# An antibody Fv against a Rhodospirillales PqqD family protein

Target, a PqqD family protein from Rhodospirillales: MPLKQSYTRRQGITEREIDDVIFLVNPDTDALYHLNPVGAALWRLLKDRTNGKEAADLICKAFPDADPTTVKTDIVKLMAEFFDHQLITIAEE

Starting binder, heavy and light variable domains: VH: QVQLLESGAVLARPGTSVKISCKASGFIFTDYDFHWVKQRPGQGLEWIGGNRLYDGSTMYDPKFQGRVTITADTSTSTVFMELSSLRSEDTAVYYCARAVGRLNFYWGQGTLVTVSS VL: DIQMTQSPSSLSASVGDRVTITCKASQDIDNYLSWYQQKPEKAPKSLIYYAVILEDGVPSRFSGSGSGTDYTLTISSLQPEDFATYYCLQSDEDPLTFGGGTKVEIK

Computed backbone of the complex, before any changes:
């Protein structure tokens, strides 16, 4: 379902860059969430709404050496983690 | 901390109805889908139905269609399941579960419903 | 409805054994499969979702594999706390359907 459901960033999430590493900060939890390169790309796509299938397709184009099955799995895991950390919400169609 | 707290055990007579609850805390209630799962003594797991709070849809397994009603109260962060026309084979533990897009179920502790004459 | 055929229905094993449990779906479910562990009189616990993703806090001796219709849960070196019943769940289409379960018992 995460591959077909559209999501977008939750309001109020801030980005911090420390030594070229991007962290997300949820002001309601004060937790820092570190983004790896795929996570940073996904987070960028979430500025406008996206679904997991669309995001995987675009990220595969940006990382042509990556295995598409691995990218798809990573996107599902990242969406779940973003949801668990209250960083994203379901987007209205 | 994520918690799903189900209501207490129920003893019911055949032909009556039971309504059990599942109170959620520790997460944004309306962002998730919720599911009810039946397990008869010594038996496997059987999906009853679910409610996707973010779009208001409810779905049921055809085996329970017409006897089960799943509802939610966002003001109390509580999901309910009502099962009518109870039979002895409805004696089971009923679990509520939270999921992200039907993945990675987080389970409540279960509610025992006993149907006896 | 998607039928999930889980095998074996039970097995006996010793601590340290490699254990494999399989689920076969009646149609392609595109990795919308999860694995749960249940101990007697307890609620099920999530182990793996999307066929291959290990839940946080689950020991690395657990792994999931497969695609399409055929999926496998592997315990690389069985531990005393792993004696339980295991279930797969497909979540590709309604109604969601569980496998019949695999009871792992001490030999």
């Amino acid at each position: 379902m995460p591959l077909k459901q559209s999501y977008t960033r939750r309001q109020g999430i801030t980005e911090r860059e420390i030594d070229d590493v991007i962290f997300l900060v949820n002001p309601d939890t004060d937790a820092l969430y570190h983004l790896n390169p795929v996570g940073a790309a996904l987070w960028r796509l979430l500025k406008d709404r996206t679904n997991g299938k669309e995001a995987a397709d675009l990220i595969c184009k940006a990382f042509p050496d990556a295995d598409p099955t691995t990218v798809k799995t990573d996107i599902v895991k990242l969406m779940a983690e973003f949801f668990d950390h209250q960083l994203i919400t379901i987007a209205e169609e | 901390q994520v918690q799903l707290l189900e209501s207490g055990a129920v003893l019911a007579r055949p032909g009556t109805s039971v309504k059990i609850s599942c109170k959620a805390s520790g997460f944004i209630f309306t962002d998730y889908d919720f599911h009810w799962v039946k397990q008869r003594p010594g038996q496997g797991l059987e999906w009853i139905g679910g409610n996707r709070l973010y779009d208001g849809s409810t779905m049921y397994d055809p085996k329970f269609q017409g006897r089960v009603t799943i509802t939610a109260d966002t003001s109390t962060s509580t999901v309910f399941m009502e099962l009518s026309s109870l039979r002895s084979e409805d004696t089971a533990v009923y679990y509520c579960a939270r999921a992200v897009g039907r993945l990675n179920f987080y389970w409540g502790q279960g509610t025992l419903v006993t149907v006896s004459s | 409805d998607i039928q999930m055929t889980q095998s074996p229905s039970s097995l006996s094993a010793s601590v340290g054994d490699r254990v494999t449990i399989t689920c076969k779906a009646s149609q392609d479910i595109d990795n919308y499969l999860s694995w749960y562990q249940q101990k007697p009189e307890k609620a099920p616990k999530s182990l793996i979702y999307y066929a291959v993703i290990l839940e946080d806090g689950v020991p690395s001796r657990f792994s999931g594999s497969g695609s399409g219709t055929d999926y496998t849960l592997t315990i690389s070196s069985l531990q005393p706390e792993d004696f339980a019943t295991y279930y797969c769940l497909q979540s590709d289409e309604d109604p969601l359907t569980f496998g019949g379960g695999t009871k792992v018992e001490i030999k």

The site combines the target's N-terminal loop, a helical face running from Lys72 to Asp84, and a neighbouring edge with Arg10, Gln86 and Ile90. Binder residues are labelled heavy or light and numbered sequentially along each chain, rather than by an antibody scheme. Residues without a chain label belong to the target. Every structure and binding outcome here is computed, not measured. Each variant is made from the best design so far, called the working design, and compared with it.

## Aromatic contacts around the helix

The first variant is heavy Y32N/Y54E. Heavy Tyr32, in CDR-H1, rests against Phe83, and heavy Tyr54, in CDR-H2, lies on Ile90. The predicted effect of the pair on binding is detrimental, and the starting design stays. The complex cannot be modelled reliably, so the new contacts are unknown. Small polar or charged groups probably cover these hydrophobic residues less well than rings do, but neither swap can be blamed alone.

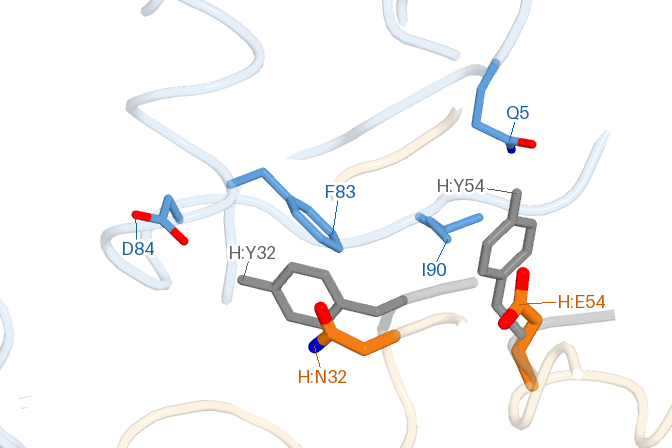
Heavy Y32N/Y54E near Gln5, Phe83, Asp84 and Ile90, with old side chains gray, new ones orange and target residues blue. In every panel, a dashed line is a polar contact in that particular model; the text goes by what most predictions agree on, which may be fewer bonds.

Light Y49R replaces a framework tyrosine that sits against Ala80 on the helix. Adding it to the binder is expected to make binding much weaker, and it is dropped. No dependable placement on the target emerges. A likely reason is that alanine's methyl group offers nothing to compensate for burying a charge.

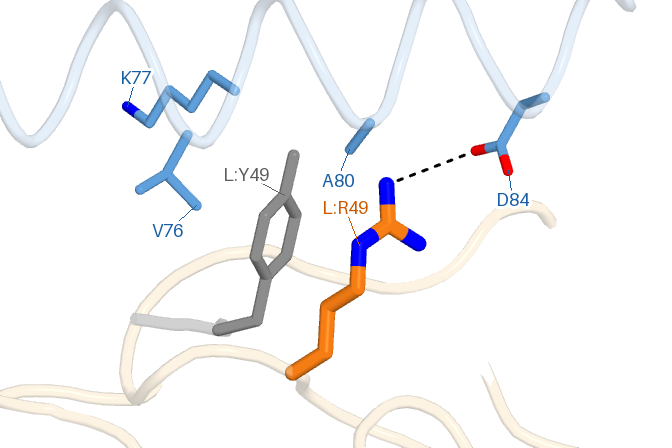
Light Y49R beside Val76, Lys77, Ala80 and Asp84.

## CDR-H3 between the helix and the N-terminal loop

Heavy V100F enlarges a CDR-H3 valine that touches Phe83. Within the binder, this change greatly increases predicted affinity for the target, and the variant becomes the working design. The ring keeps Phe83 and also reaches Pro2, Tyr7, Met79 and Ala80. It appears to fill a hydrophobic hollow between the helix and the N-terminal segment, where valine is too short to do much.

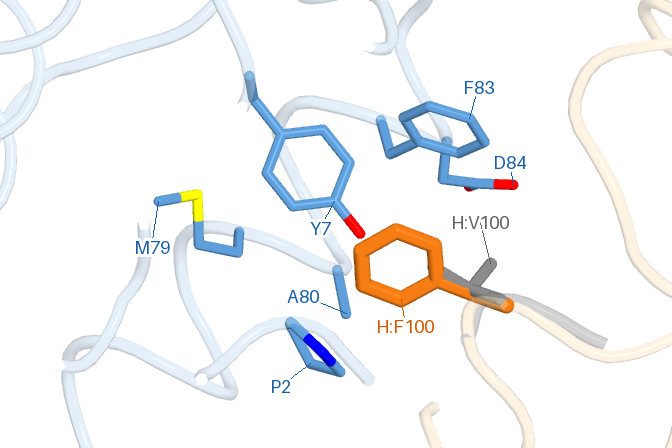
Heavy V100F among Pro2, Tyr7, Met79, Ala80 and Phe83.

Heavy G101D puts a side chain on the adjacent glycine, whose backbone hydrogen-bonds to that of Met1. Computed scoring places it above the working design, and it is carried forward. The aspartate lies against Pro2 and hydrogen-bonds to the backbone of Leu3. Nearby, heavy Phe100 trades Pro2 for Leu3, heavy Leu103 gains Leu3 as light Tyr50 loses it, and light Tyr32 picks up Pro2. A carboxylate is a good partner for exposed backbone NH groups, and it plausibly holds the loop against CDR-H3.

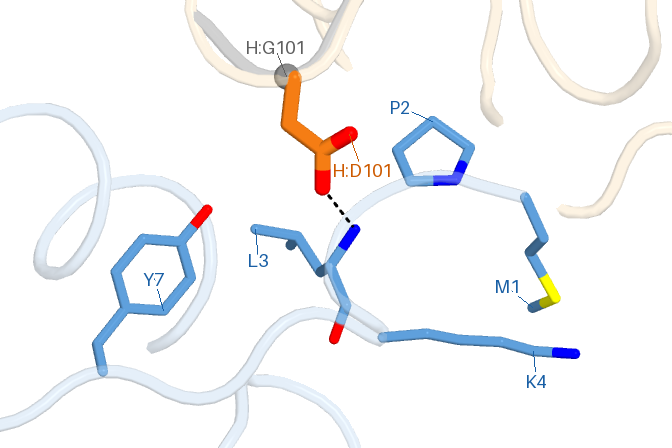
Heavy G101D with the target's Met1 to Lys4 and Tyr7.

Heavy L103A trims the leucine that now contacts Pro2 and Leu3. Its modelled effect on binding is strongly detrimental, so the leucine stays. Alanine touches Met1 instead, and contacts around the loop rearrange: light Tyr50 moves from Lys72 to Met1, while Lys4 meets light Tyr32 and comes near the like charge of heavy Arg102. Leucine's bulk seems to give the loop a hydrophobic support that a methyl group cannot.

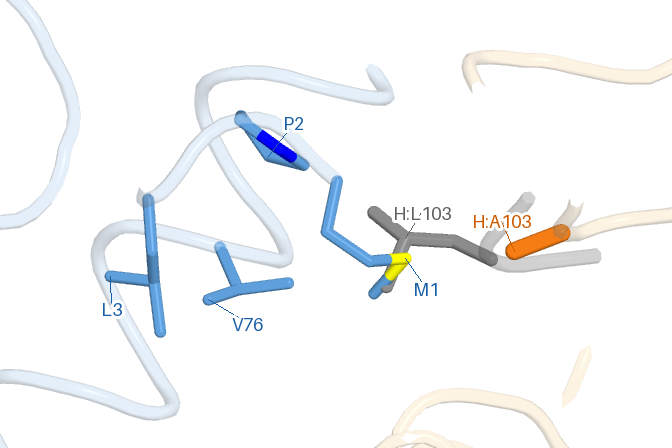
Heavy L103A with Met1, Pro2, Leu3 and Val76.

Heavy F100R exchanges the ring surrounded by Leu3, Tyr7, Met79, Ala80 and Phe83 for a long, charged side chain. This swap is predicted to make binding far weaker and is not kept. Arginine retains Ala80 and Phe83 and forms a salt bridge with Asp84, which also gains a hydrogen bond from heavy Tyr32. However, the contacts with Leu3, Tyr7 and Met79 go, and light Tyr49 loses Ala80. The new polar contacts apparently do not repay leaving the hollow unfilled.

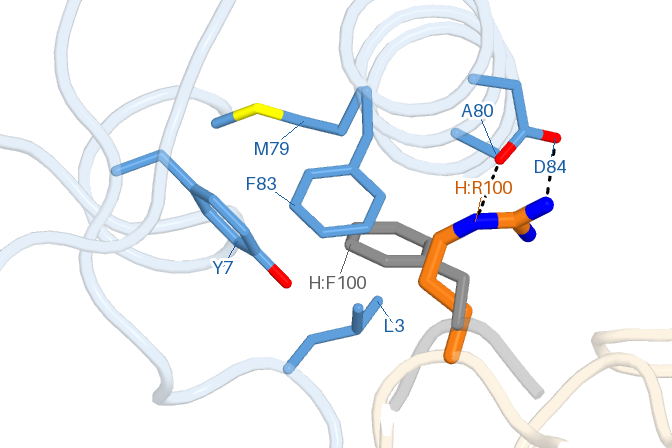
Heavy F100R with Leu3, Tyr7, Met79, Ala80, Phe83 and Asp84.

## The helical face and its flanks

Light I53V shortens a CDR-L2 isoleucine that spans Thr73, Val76 and Lys77. The change decreases the binder's computed affinity, and isoleucine is retained. Valine reaches only Lys77, which suggests that isoleucine's extra carbon is what lets it bridge neighbouring turns of the helix.

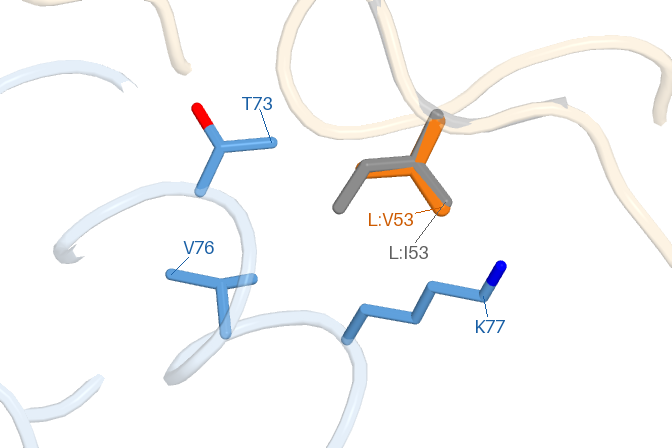
Light I53V facing Thr73, Val76 and Lys77.

Heavy Y54L/light Y49R alters both chains. Heavy Tyr54 here touches Gln5 and Ile90, and light Tyr49 touches Ala80. The prediction puts this variant far below the working design, which stands. Its structure is too uncertain to show contacts. Light Y49R fares similarly on its own and could account for the loss, so little can be concluded about leucine at heavy position 54.

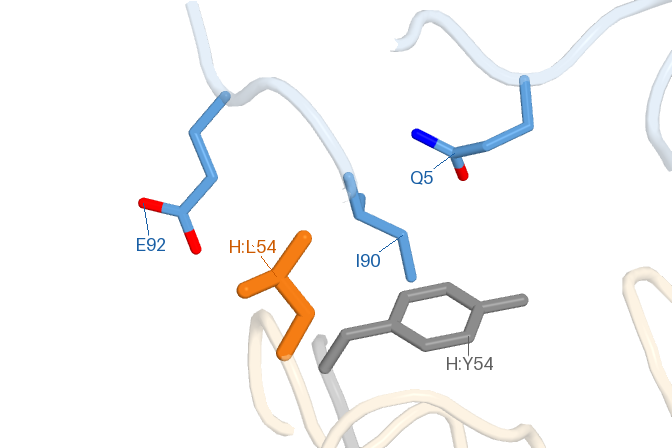
The heavy Y54L swap near Gln5, Ile90 and Glu92.

Heavy F100L/light Y32V replaces aromatic side chains with smaller aliphatic ones. Heavy Phe100 occupies the hollow lined by Leu3, Tyr7, Met79, Ala80 and Phe83. Light Tyr32, in CDR-L1, covers Met1 and Pro2 and hydrogen-bonds to the Pro2 backbone. The predicted effect on binding is favorable, and both swaps enter the working design.

Heavy Leu100 keeps Leu3, Ala80 and Phe83, while light Val32 only grazes Pro2. Heavy Asp101 shifts its packing from Pro2 to Leu3 and adds a hydrogen bond to the Lys4 backbone, and heavy Asp31 gains one to Thr89. Heavy Tyr32 leaves Phe83, and light Asp30 loses its salt bridge with Lys72. The smaller side chains may let the partners settle into a better hydrogen-bonding arrangement, though the contribution of each swap is unknown.

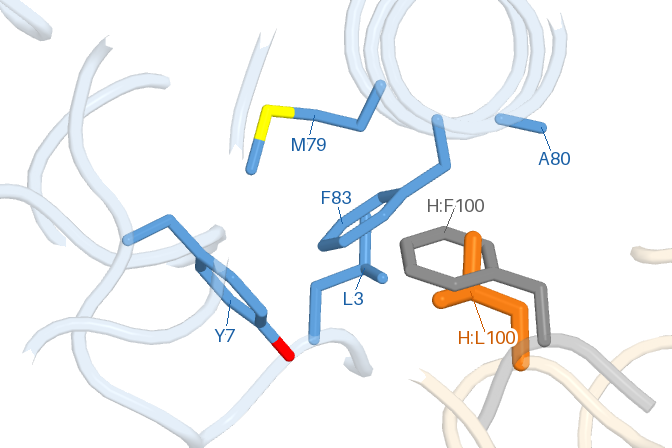
The heavy F100L swap among Leu3, Tyr7, Met79, Ala80 and Phe83.

## The heavy-chain loops

Heavy I28V shortens a CDR-H1 residue that leans on Gln86. With this swap, binding is expected to be about the same, and the working design is unchanged. Valine touches Arg10 instead, and heavy Asp31 gains packing against Thr89. This looks like an even exchange of peripheral contacts.

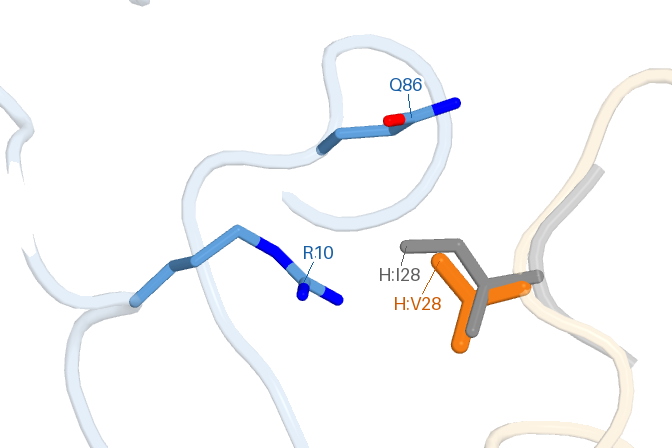
Heavy I28V near Arg10 and Gln86.

Heavy D101G restores the original glycine, removing a side chain that lies against Leu3 and hydrogen-bonds to the backbones of Leu3 and Lys4. The change sharply decreases predicted affinity, so aspartate stays. Glycine makes only a glancing contact with Pro2. Heavy Leu100 and heavy Leu103 both lose Leu3, and light Asp30 loses a hydrogen bond to the Met1 backbone. Light Asp30 regains Lys72 and heavy Tyr54 hydrogen-bonds to Gln5, evidently without making up the difference. Together with the forward swap, this suggests that the aspartate positions the loop for its hydrophobic neighbours.

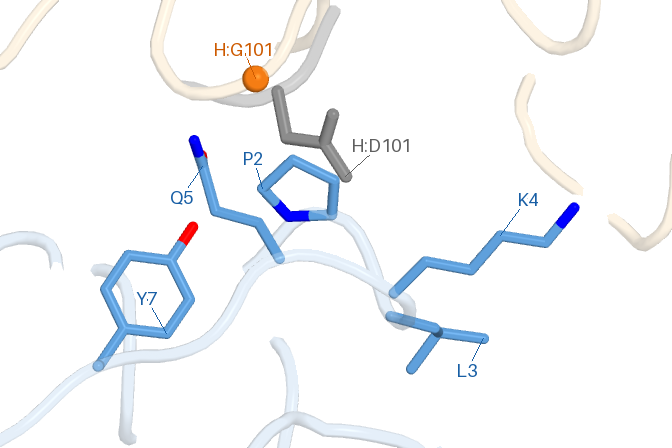
Heavy D101G with Pro2, Leu3, Lys4, Gln5 and Tyr7.

Heavy Y54H changes the ring that rests on Ile90. Computed scoring places it about level with the working design, and tyrosine remains. Histidine keeps the Ile90 contact, and heavy Arg52 picks up Gln5. A smaller, more polar ring seems sufficient to cover this strand residue.

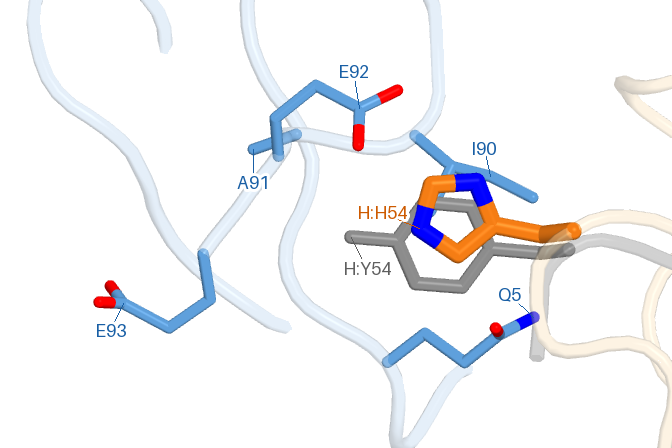
Heavy Y54H beside Gln5 and the target's Ile90 to Glu93.

## Around CDR-L2 and CDR-H1

Light Y50L replaces the CDR-L2 tyrosine that touches Pro2 in the loop and Thr73 and Val76 on the helix. Its predicted effect on binding is strongly detrimental, and it is set aside. No trustworthy bound structure is obtained. One possible explanation is that a branched leucine cannot span loop and helix as a flat ring does.

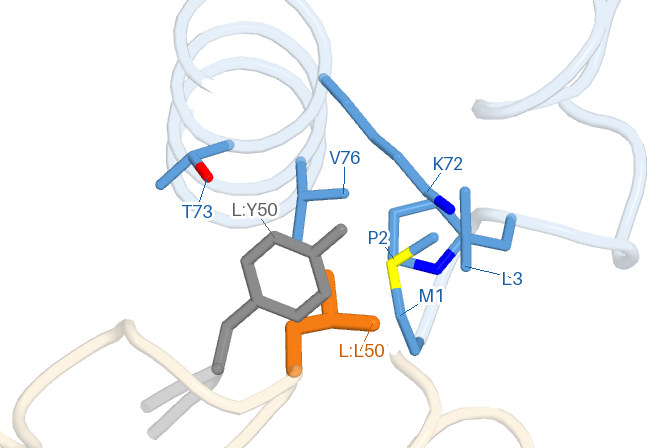
Light Y50L with Met1, Pro2, Leu3, Lys72, Thr73 and Val76.

Heavy I28Y puts a ring in place of the isoleucine next to Gln86. Adding it is expected to make little difference to binding, so isoleucine stays. Tyrosine touches both Arg10 and Gln86, and the heavy Gly26 backbone hydrogen-bonds to Gln86. Heavy Asp31 adds packing with Thr89 and a hydrogen bond to the Ile90 backbone. The contacts do not explain why these additions bring no gain.

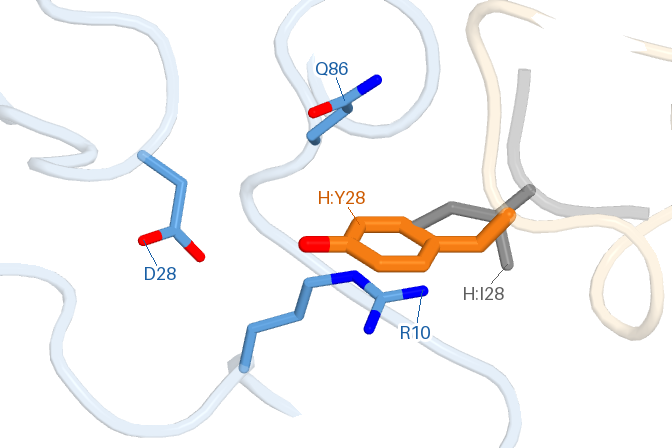
Heavy I28Y near the target's Arg10, Asp28 and Gln86.

Heavy D31F/light V32I changes CDR-H1 and CDR-L1 together. Heavy Asp31 forms a salt bridge with Arg10, hydrogen-bonds to Thr89 and touches Phe83, whereas light Val32 just brushes Pro2. The pair greatly decreases modelled affinity and is not adopted. The binding geometry is too uncertain to interpret. Loss of the aspartate's polar contacts is a plausible cause, but neither swap is tested separately.

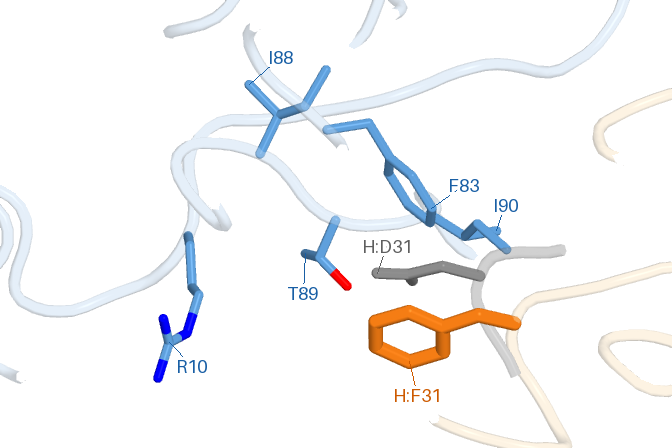
The heavy D31F swap with Arg10, Phe83, Ile88, Thr89 and Ile90.

Light Y50F removes the hydroxyl from the ring contacting Pro2, Thr73 and Val76. The prediction puts it roughly level with the working design, which keeps tyrosine. Phenylalanine makes the same contacts. Set beside the leucine variant, this points to the aromatic ring as the useful feature and to the hydroxyl as dispensable.

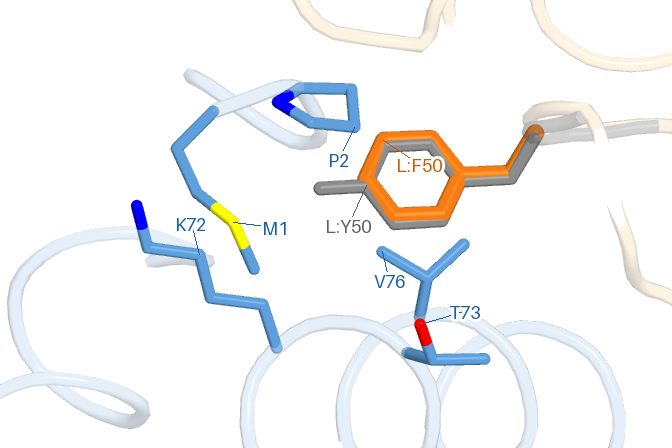
Light Y50F with Met1, Pro2, Lys72, Thr73 and Val76.

Light Y49W enlarges the framework ring that now lies over Val76 and Ala80. Its computed effect on binding is about neutral, and tyrosine is retained. Tryptophan covers the same residues, so this patch appears to accept a larger aromatic without rewarding it.

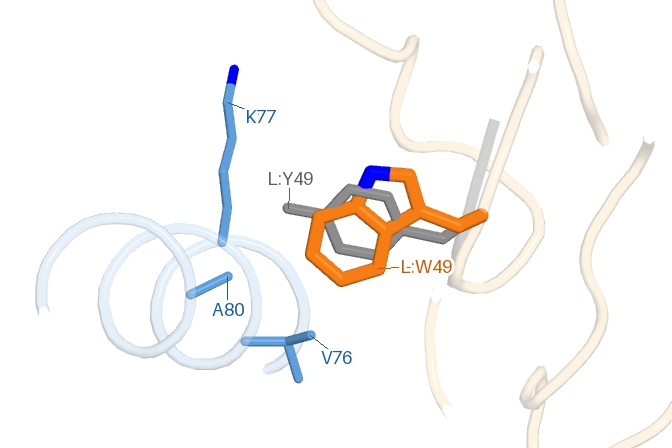
Light Y49W beside Val76, Lys77 and Ala80.

## The whole interface

The best design carries heavy V100L/G101D and light Y32V. It is predicted to bind far better than the starting design, and its interface is modelled with confidence.

Final binder: VH: QVQLLESGAVLARPGTSVKISCKASGFIFTDYDFHWVKQRPGQGLEWIGGNRLYDGSTMYDPKFQGRVTITADTSTSTVFMELSSLRSEDTAVYYCARALDRLNFYWGQGTLVTVSS VL: DIQMTQSPSSLSASVGDRVTITCKASQDIDNVLSWYQQKPEKAPKSLIYYAVILEDGVPSRFSGSGSGTDYTLTISSLQPEDFATYYCLQSDEDPLTFGGGTKVEIK

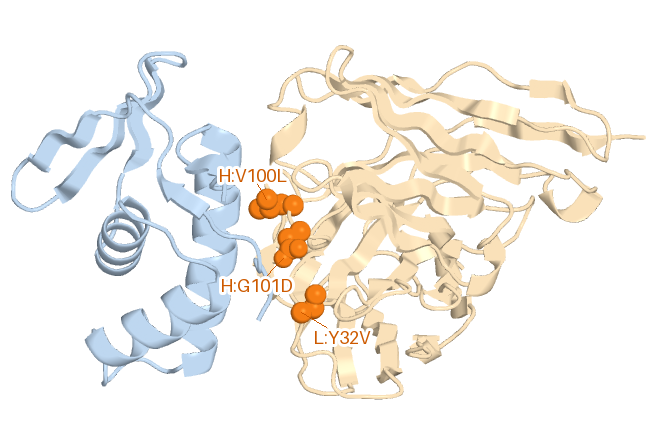
The final complex, with the target pale blue, the binder pale orange and the side chains from heavy V100L/G101D and light Y32V as orange spheres.

The predictions favor a CDR-H3 that joins the target's N-terminal loop to its helix. Heavy position 100 does best with a hydrophobic side chain larger than valine against Leu3, Ala80 and Phe83, either phenylalanine or leucine, the latter tested only alongside a smaller residue at light position 32. Heavy Asp101 supplies hydrogen bonds to the loop backbone, and heavy Leu103 supplies bulk against Pro2 and Leu3.

Along the helix, the models favor aromatic rings at light positions 49 and 50 and isoleucine at light position 53. At the edge, they support tyrosine or histidine at heavy position 54 and, less certainly, heavy Asp31 facing Arg10 and Thr89. Heavy position 28 tolerates both smaller and larger side chains.

The predictions argue against arginine at heavy position 100 or light position 49, leucine at light position 50, and trimming heavy Asp101, heavy Leu103 or light Ile53. On this target, a new salt bridge is not predicted to make up for lost hydrophobic packing at the centre of the site.